The target is an L,D-TPase catalytic domain-containing protein from Richelia, possibly a single domain of it.

Target sequence: MKADAHSQTIMSNKGKIPQVKPQPQPSKKLNIQVIGKQYRHQSFQKNSSHVIVDLSDRRAYVYQQKTVIASYPIGIGKKGWETPTGTFKIMHMQYNPAWKHPITGQVFPSGPRSPLGVRWIGFWTDGHSHIGFHGTPNNHVVGNPVSHGCLRMRNGDVASLYSKVHVGMRIEVIQ

Starting nanobody, numbered sequentially rather than by an antibody scheme: EVQLVESGGGLVQAGGSLRLSCVASGIITDDNPLAWYRQPPGNERDWVATIFRDRTRYADSVKGRFTVSRDNAKNTLYLQMNSLEPEDTATYYCWDATRQIWGQGTLVTVSS

Predicted complex (target, then binder):
């Protein structure tokens, strides 16, 4: 295991975290352009914005005032390691995270080749395992149920998502 | 709205033992991962232990000394703490990962 949800340790400037796209058109439904693009994460945006992760679609959708403004394919948890459903809040965000293998202790440096890719956006933990969105050096797993709970994204997509979210923003994971 | 209430903290000599309880006002099941965290004075909350179904996990600093358990019929999570050290001094909090709620905490002070 377990780059994904089960026993990850996220190496960051805070030291603990849950101490612990392009390519294809991400949404078939609508490639909705970002509305209000120089929006500086203002408080009313913050109050009306949220993310829906639809596990059956294997996509994440960014909503702003009930309008989808972005969507991304995601890799999700595999059978037996399903991504938790429910309503959560972003708890931690990390630019260029390093990753520490939870069993061997080996530290993988930050960057696009990191198991976490270029961004981490955590929204769930049970203290041991941490689940969030992250990048991947391996784009072919995006869109498939291959992780131990985390939501894997192309590095470009997770960077795009990262620019649209903030700590405290609501995330809803549905089946 | 479900609340978590910790109890069992207090003052104890190094080498001693305490058992903490965390009672939920709502139903917990094996599908609710439950955890203990602790916040030493002046520091951030650190993870201590987690129970999910029949699996338990522990921070390295407490392995072999602390045991987490649950009794779903009583909606209660426990932490048995043995061989306590002054470094275990902290406010201990329980965490329900499904509902993402904290308890209010119980203080443990370990004197040398």
């Amino acid at each position: 295991m377990k780059a994904d949800a089960h026993s990850q340790t996220i190496m960051s400037n805070k030291g603990k975290i849950p101490q612990v796209k392009p390519q294809p058109q991400p949404s078939k439904k609508l490639n909705i352009q970002v509305i209000g693009k120089q929006y500086r994460h203002q408080s009313f945006q913050k109050n009306s914005s949220h993310v829906i992760v639809d596990l059956s679609d294997r996509r994440a959708y960014v909503y702003q005032q009930k309008t989808v403004i972005a969507s991304y394919p995601i890799g999700i948890g595999k059978k037996g390691w399903e991504t938790p459903t429910g309503t959560f809040k972003i708890m931690h965000m990390q630019y260029n995270p390093a990753w520490k293998h939870p069993i061997t202790g080996q530290v993988f440096p930050s960057g696009p080749r990191s198991p976490l890719g270029v961004r981490w956006i955590g929204f769930w933990t049970d203290g041991h395992s941490h689940i969030g969105f992250h990048g991947t050096p391996n784009n072919h797993v995006v869109g498939n149920p291959v992780s131990h709970g985390c939501l894997r994204m192309r590095n470009g997509d997770v960077a795009s998502l990262y620019s649209k979210v903030h700590v405290g923003m609501r995330i809803e994971v549905i089946q | 709205e479900v609340q978590l209430v910790e109890s069992g903290g207090g003052l104890v000599q190094a080498g001693g033992s305490l058992r903490l309880s965390c009672v939920a006002s709502g139903i917990i099941t094996d599908d609710n991962p439950l955890a203990w965290y602790r916040q030493p004075p002046g520091n951030e909350r650190d993870w201590v232990a987690t129970i999910f179904r029949d699996r338990t996990r522990y921070a390295d600093s407490v392995k072999g000394r602390f045991t987490v358990s649950r009794d779903n019929a009583k909606n209660t999570l426990y932490l048995q703490m043995n061989s306590l050290e002054p470094e275990d001094t902290a406010t201990y909090y329980c965490w329900d990962a499904t509902r993402q709620i904290w308890g209010q905490g119980t203080l443990v002070t370990v004197s040398s």

All structures and binding changes described here are computational predictions, not experimental observations.

## Variant 1: positions 57 and 98

The first substitutions are Arg57→Met/Thr98→Ser. In the binder's CDR2, Arg57 lies against the target's His128 and hydrogen-bonds to it, while Thr98 in CDR3 only grazes target Phe88.

The predicted effect is positive, and this variant becomes the baseline. Met57 keeps the packing against His128 without the hydrogen bond, and Ser98 makes no consistent contact. A flexible, uncharged side chain may be enough to cover the histidine ring, though either substitution could account for the gain.

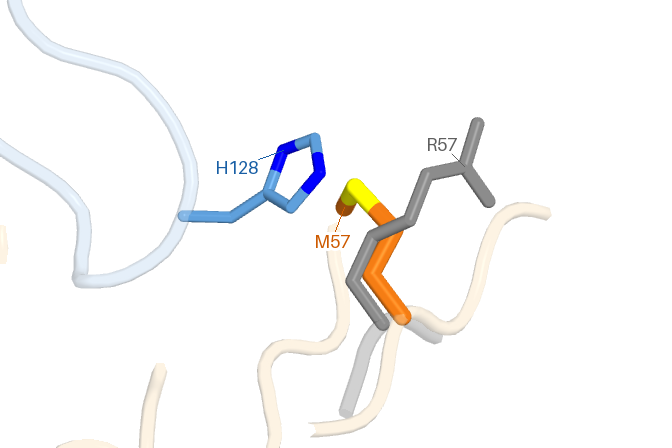
Arg57→Met beside His128, with the old side chain in gray, the new one in orange and the target in blue. The close-ups each come from a single predicted structure, whose polar contacts are dashed; some don't hold up in repeat predictions, and the text doesn't count them.

## Variant 2: positions 35 and 97

In Ala35→Asn/Ala97→Leu, both binder alanines grow. Ala35 in CDR1 brushes target Asp126, and Ala97 in CDR3 nestles against Trp124 and Asp126.

The result is a large predicted loss, so the baseline stays. The model cannot place this variant reliably, leaving its contacts unknown. Leucine may be too bulky for the space that alanine's methyl group fills.

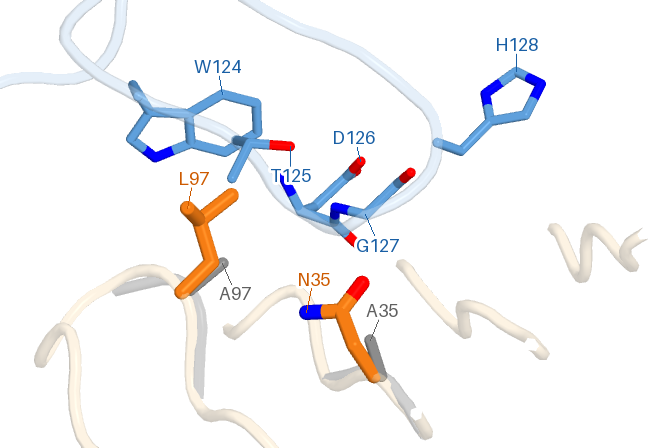
Ala35→Asn/Ala97→Leu overlaid on the earlier pose, near target residues Trp124 to His128.

## Variant 3: positions 55 and 97

Arg55→Tyr/Ala97→Asp replaces a CDR2 arginine that just reaches target His6, along with the alanine against Trp124 and Asp126.

The predicted effect is strongly negative, with no dependable binding geometry, and the pair is dropped. Asp97 would put a negative charge beside the target's Asp126, so repulsion is plausible, although Tyr55 may contribute.

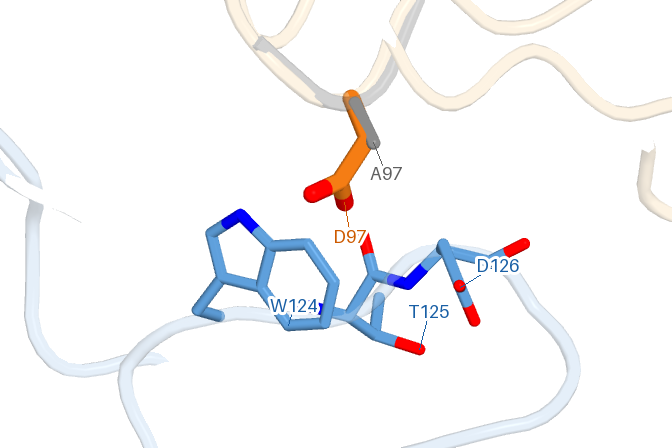
Ala97→Asp overlaid on the earlier pose, beside target Trp124, Thr125 and Asp126.

## Variant 4: positions 55 and 97

Arg55→Ala/Ala97→Gly shrinks the same binder residues, which touch target His6 and the Trp124/Asp126 patch respectively.

This brings a large predicted loss and is discarded. No convincing complex emerges. Glycine removes the methyl group and loosens the backbone, which suggests that position 97 needs a close fit and not simply a small residue. The loss of Arg55 could also matter.

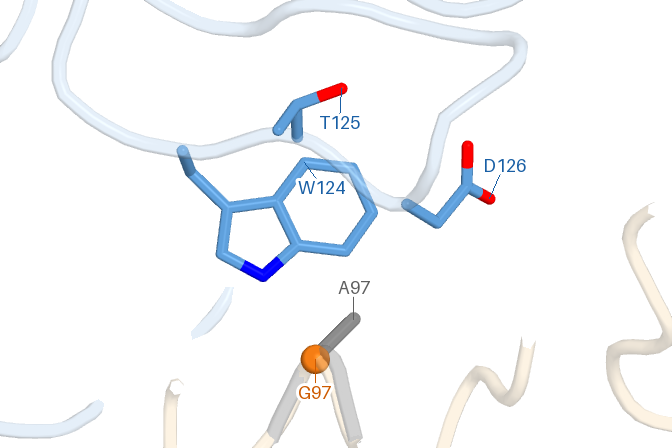
Ala97→Gly overlaid on the earlier pose, beside target Trp124, Thr125 and Asp126.

## Variant 5: positions 33 and 97

Next comes Pro33→Asn/Ala97→Met. In the baseline, CDR1's Pro33 rests on target Asp126, which Ala97 also touches along with Trp124.

The baseline stands, as the predicted effect is sharply negative and the binder's placement is uncertain. Methionine is flexible but may still be too long for position 97. The part played by Asn33 cannot be separated.

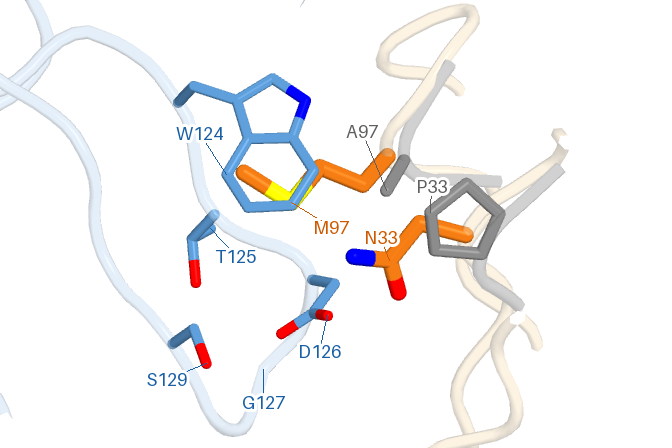
Pro33→Asn/Ala97→Met overlaid on the earlier pose, near target Trp124, Asp126 and Ser129.

## Variant 6: positions 35 and 95

Ala35→Leu/Trp95→Gln alters a marginal contact with target Asp126 and a more substantial one. The binder's Trp95, in CDR3, lies against Thr125 and Asp126 and hydrogen-bonds to the Thr125 backbone.

A large predicted loss follows, without a trustworthy pose, and neither substitution is kept. Glutamine can hydrogen-bond, but it probably cannot replace the broad, rigid surface of tryptophan. Leu35 may add crowding.

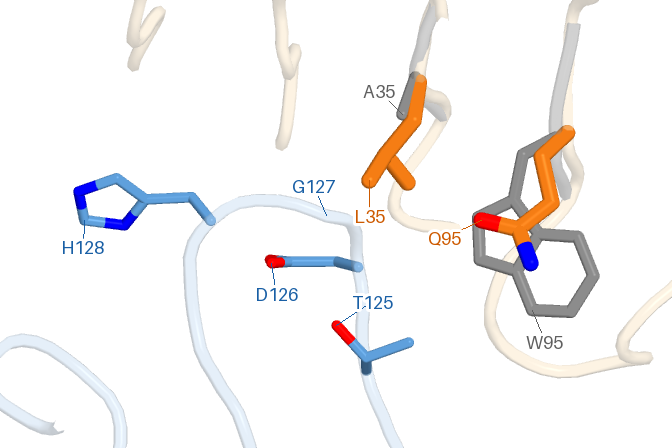
Ala35→Leu/Trp95→Gln overlaid on the earlier pose, near target residues Thr125 to His128.

## Variant 7: positions 32 and 33

Asn32→Asp/Pro33→Gly changes neighbors in CDR1. Asn32 has no persistent contact with the target, while Pro33 sits against Asp126.

The predicted gain is large, and this becomes the new baseline. Asp32 still makes no regular contact and Gly33 only skims Asp126, but the binder settles into a different position. In CDR2, Phe52 now meets target Trp124, and Arg53 hydrogen-bonds to the Glu82 backbone. Removing the rigid proline ring may let CDR2 approach more closely, though an effect of Asp32 cannot be excluded.

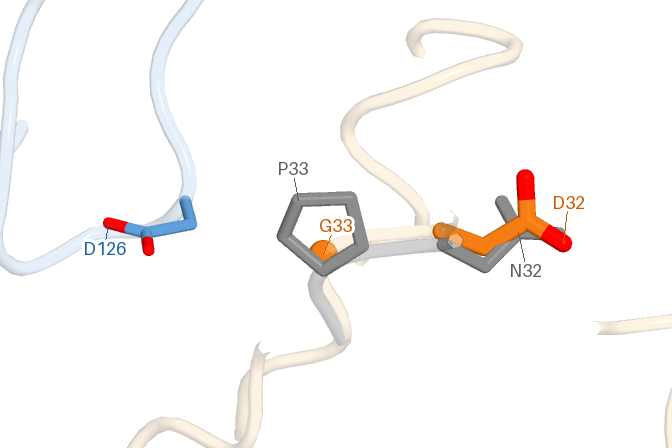
Asn32→Asp/Pro33→Gly near target Asp126, with the previous binder overlaid on this variant's pose.

## Variant 8: positions 53 and 55

Arg53→Ala/Arg55→Leu replaces two CDR2 arginines. In the current baseline, Arg53 lies along target Glu82 and hydrogen-bonds to its backbone, while Arg55 rests on Trp81 and hydrogen-bonds to the Gly80 backbone.

The predicted effect is strongly negative, and the arginines are retained. The model finds no reliable docking. Neither new side chain can donate a hydrogen bond, so the binder probably loses its hold on this target loop.

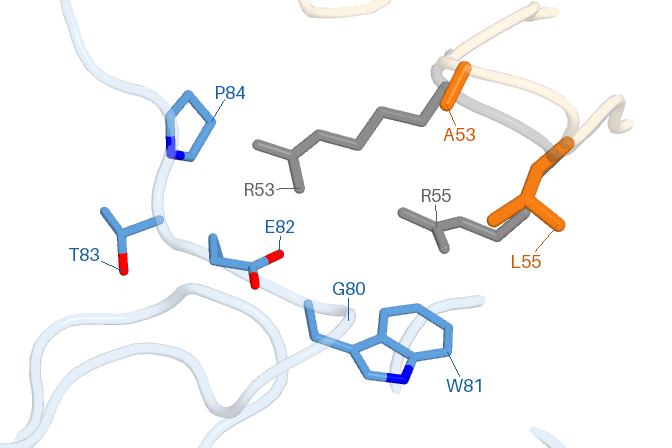
Arg53→Ala/Arg55→Leu overlaid on the earlier pose, along target residues Gly80 to Pro84.

## Variant 9: positions 50 and 98

In Thr50→Ser/Ser98→Asp, the CDR2 threonine being replaced touches target Asp126 and hydrogen-bonds to its backbone. Ser98 lightly contacts Thr87 and Phe88.

The pair is rejected after a large predicted loss, with the pose unresolved. Serine keeps the hydroxyl but lacks the methyl group that may help seat it. Alternatively, a charge at position 98 may be unwelcome beside Phe88.

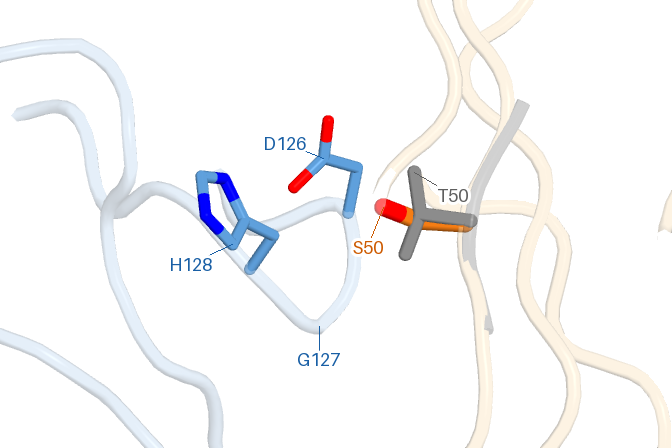
Thr50→Ser overlaid on the earlier pose, beside target Asp126, Gly127 and His128.

## Variant 10: positions 95 and 100

Both sites in Trp95→Asn/Gln100→Thr belong to CDR3. Trp95 now contacts target Met91 and hydrogen-bonds to the Thr125 backbone. Gln100 leans on Phe88 and hydrogen-bonds to the backbones of Lys89 and Phe123.

The predicted loss is large, so the baseline is unchanged. No credible pose is found. Both replacements are polar but shorter, and they probably cannot reach the backbone of these target strands.

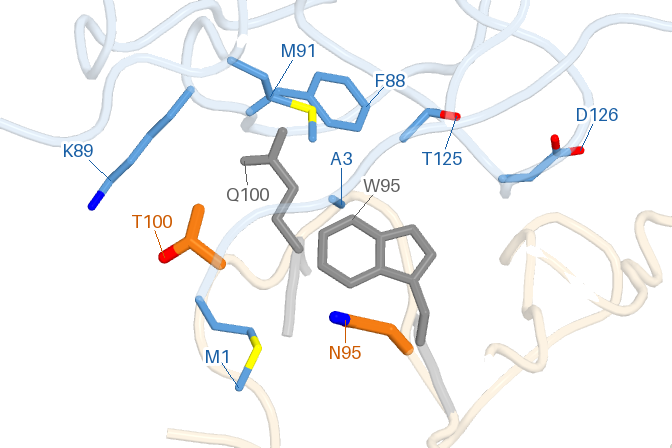
Trp95→Asn/Gln100→Thr overlaid on the earlier pose, near target Phe88, Lys89, Met91 and Thr125.

## Variant 11: positions 50 and 52

Thr50→Asn/Phe52→Thr changes the CDR2 residues that hydrogen-bond to the target's Asp126 backbone and lie against Trp124, respectively.

With a strongly negative predicted effect and no well-defined complex, the variant is set aside. Thr52 gives up an aromatic contact, and asparagine may not present its donor where Thr50 holds its hydroxyl.

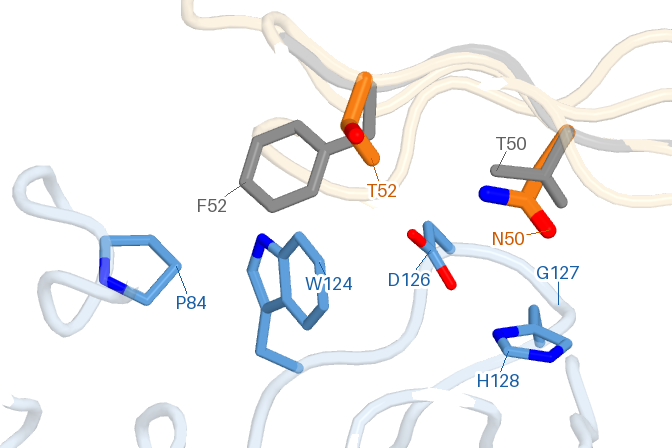
Thr50→Asn/Phe52→Thr overlaid on the earlier pose, near target Pro84, Trp124 and Asp126.

## Variant 12: positions 55 and 97

Arg55→Trp/Ala97→Trp puts tryptophan in place of the binder's arginine at target Gly80 and Trp81, and of its alanine at Trp124 and Asp126.

The outcome is a large predicted loss, and the baseline remains. The binder has no dependable placement. An indole ring probably overfills position 97, and at 55 it may not reproduce arginine's backbone hydrogen bond.

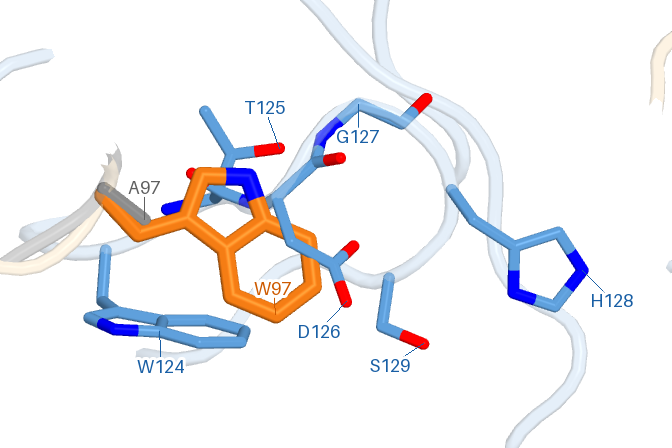
Ala97→Trp overlaid on the earlier pose, near target residues Trp124 to Ser129.

## Variant 13: positions 97 and 98

Ala97→Pro/Ser98→Tyr changes adjacent CDR3 residues. Ala97 fits against target Trp124 and Asp126, and Ser98 grazes Thr87 and Phe88.

The predicted effect is sharply negative, and the pair goes no further. With the pose uncertain, the cause is too. Proline could distort the loop, or tyrosine could crowd the target strand.

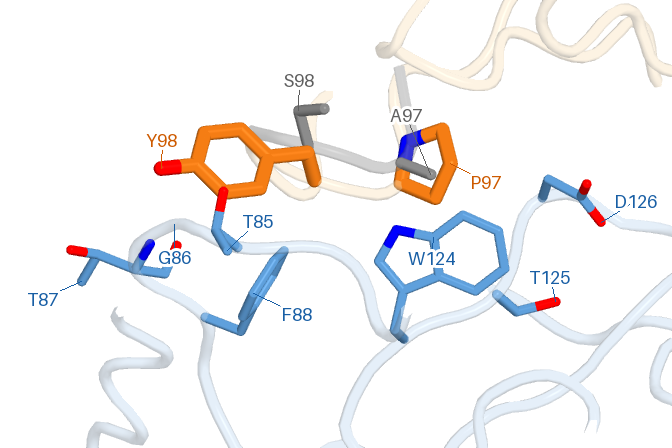
Ala97→Pro/Ser98→Tyr overlaid on the earlier pose, near target Thr87, Phe88, Trp124 and Asp126.

## Variant 14: positions 97 and 98

Ala97→Pro/Ser98→Asn again replaces the alanine on target Trp124 and Asp126 and the serine beside Thr87 and Phe88.

It too gives a large predicted loss and is not kept, but here the contacts can be read. Pro97 still touches Trp124 and Asp126, Asn98 hydrogen-bonds to Trp124, and the binder shifts, bringing its Trp102 against target Pro22. Meanwhile Phe52 leaves Trp124, Arg53 loses its bond to the Glu82 backbone, and Arg55 comes off Trp81. The new contacts apparently do not make up for disengaging CDR2.

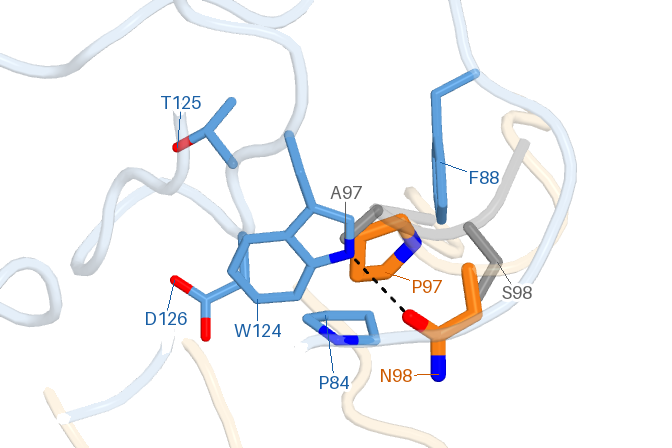
Ala97→Pro/Ser98→Asn near target Pro84, Phe88, Trp124 and Asp126.

## Variant 15: positions 50 and 95

Thr50→Ile/Trp95→Asn replaces binder residues that hydrogen-bond to neighboring stretches of target backbone, Thr50 at Asp126 and Trp95 at Thr125.

The baseline holds, since the predicted loss is large and no reliable pose results. Isoleucine is branched like threonine but has no hydroxyl, and asparagine lacks tryptophan's reach, so both anchors are probably lost.

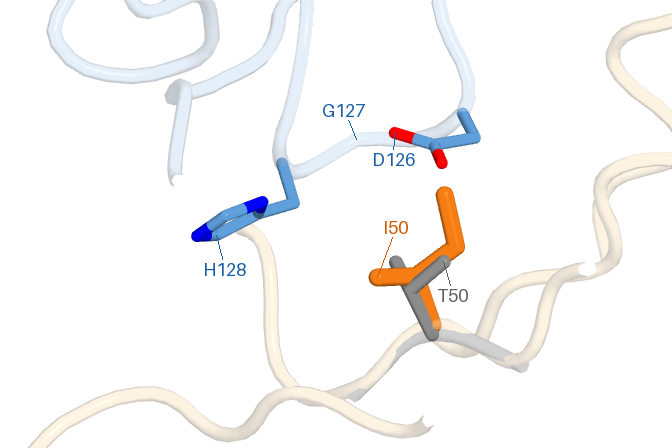
Thr50→Ile overlaid on the earlier pose, beside target Asp126, Gly127 and His128.

## Variant 16: positions 33 and 50

Gly33→Ile/Thr50→Arg enlarges two binder residues at target Asp126. Gly33 skims it, and Thr50 rests on it and hydrogen-bonds to its backbone.

The predicted effect is strongly negative, the docking is unresolved, and the pair is discarded. Arginine could in principle pair with aspartate, but there may be too little room for either new side chain.

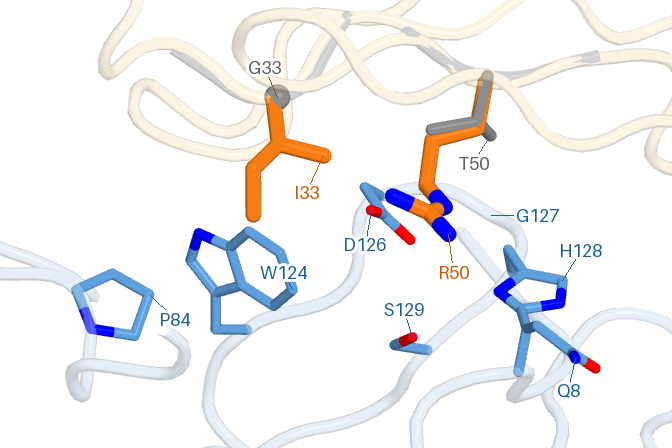
Gly33→Ile/Thr50→Arg overlaid on the earlier pose, near target Pro84, Trp124 and Asp126.

## Variant 17: positions 33 and 53

Gly33→Arg/Arg53→Ser adds an arginine where glycine brushes target Asp126 and removes the one that holds Glu82.

A large predicted loss leaves the baseline in place, and the model settles on no clear complex. Ser53 is probably too short to reach the Glu82 backbone, while Arg33 may obstruct the approach despite its complementary charge.

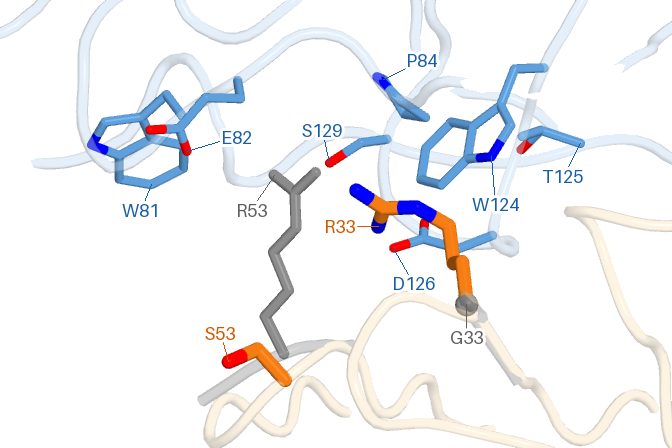
Gly33→Arg/Arg53→Ser overlaid on the earlier pose, near target Glu82, Trp124 and Asp126.

## Variant 18: positions 33 and 97

Gly33→Phe/Ala97→Val adds hydrophobic bulk at the binder's glycine beside target Asp126 and its alanine against Trp124 and Asp126.

The predicted effect is heavily negative, without a dependable pose, and the variant is dropped. Crowding is a likely cause, though it could come from either position.

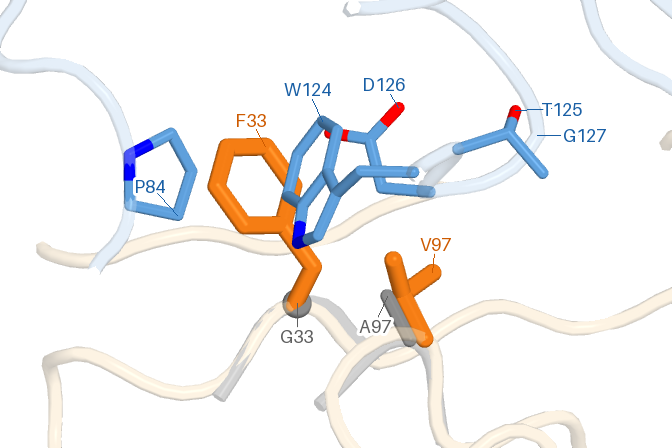
Gly33→Phe/Ala97→Val overlaid on the earlier pose, near target Pro84, Trp124 and Asp126.

## The resulting design

The best design is variant 7, which carries Asn32→Asp/Pro33→Gly/Arg57→Met/Thr98→Ser. It shows a large predicted gain over the starting nanobody, and its modelled interface is moderately confident.

Final sequence: EVQLVESGGGLVQAGGSLRLSCVASGIITDDDGLAWYRQPPGNERDWVATIFRDRTMYADSVKGRFTVSRDNAKNTLYLQMNSLEPEDTATYYCWDASRQIWGQGTLVTVSS

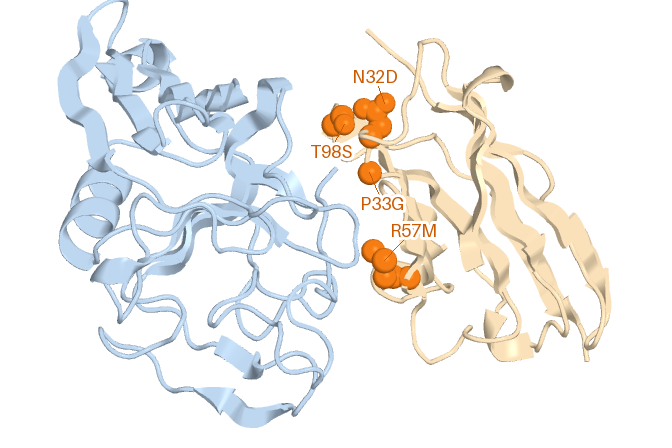
The final complex, with the target in pale blue, the binder in pale orange and the side chains that differ from the start as orange spheres.

## What the target wants

The predictions favor a binder that fits closely around target residues Trp124 to His128 and hydrogen-bonds to exposed backbone. Because substitutions were tried in pairs, preferences at single positions are inferences.

In CDR3, the favored side chains are a large aromatic donor, Trp95, at target Met91 and Thr125, and a long amide, Gln100, at Phe88, Lys89 and Phe123. Position 97 appears to need alanine, as every variant that changes it has a large predicted loss. The small Ser98 is tolerated.

In CDR2, the predictions favor a compact hydroxyl-bearing residue, Thr50, at the Asp126 backbone and an aromatic, Phe52, on Trp124. The long donors Arg53 and Arg55 reach the Gly80 to Glu82 loop. Met57 covers His128, and the framework's Tyr37 and Trp47, never varied, complete the contact around Gly127 and His128. In CDR1, glycine at 33, together with Asp32, accompanies the pose that engages CDR2 more fully.

The predictions argue against adding bulk at binder positions 33, 35, 50 or 97, shortening the side chains that reach the target's backbone, and gaining a local CDR3 contact at the cost of CDR2's hold.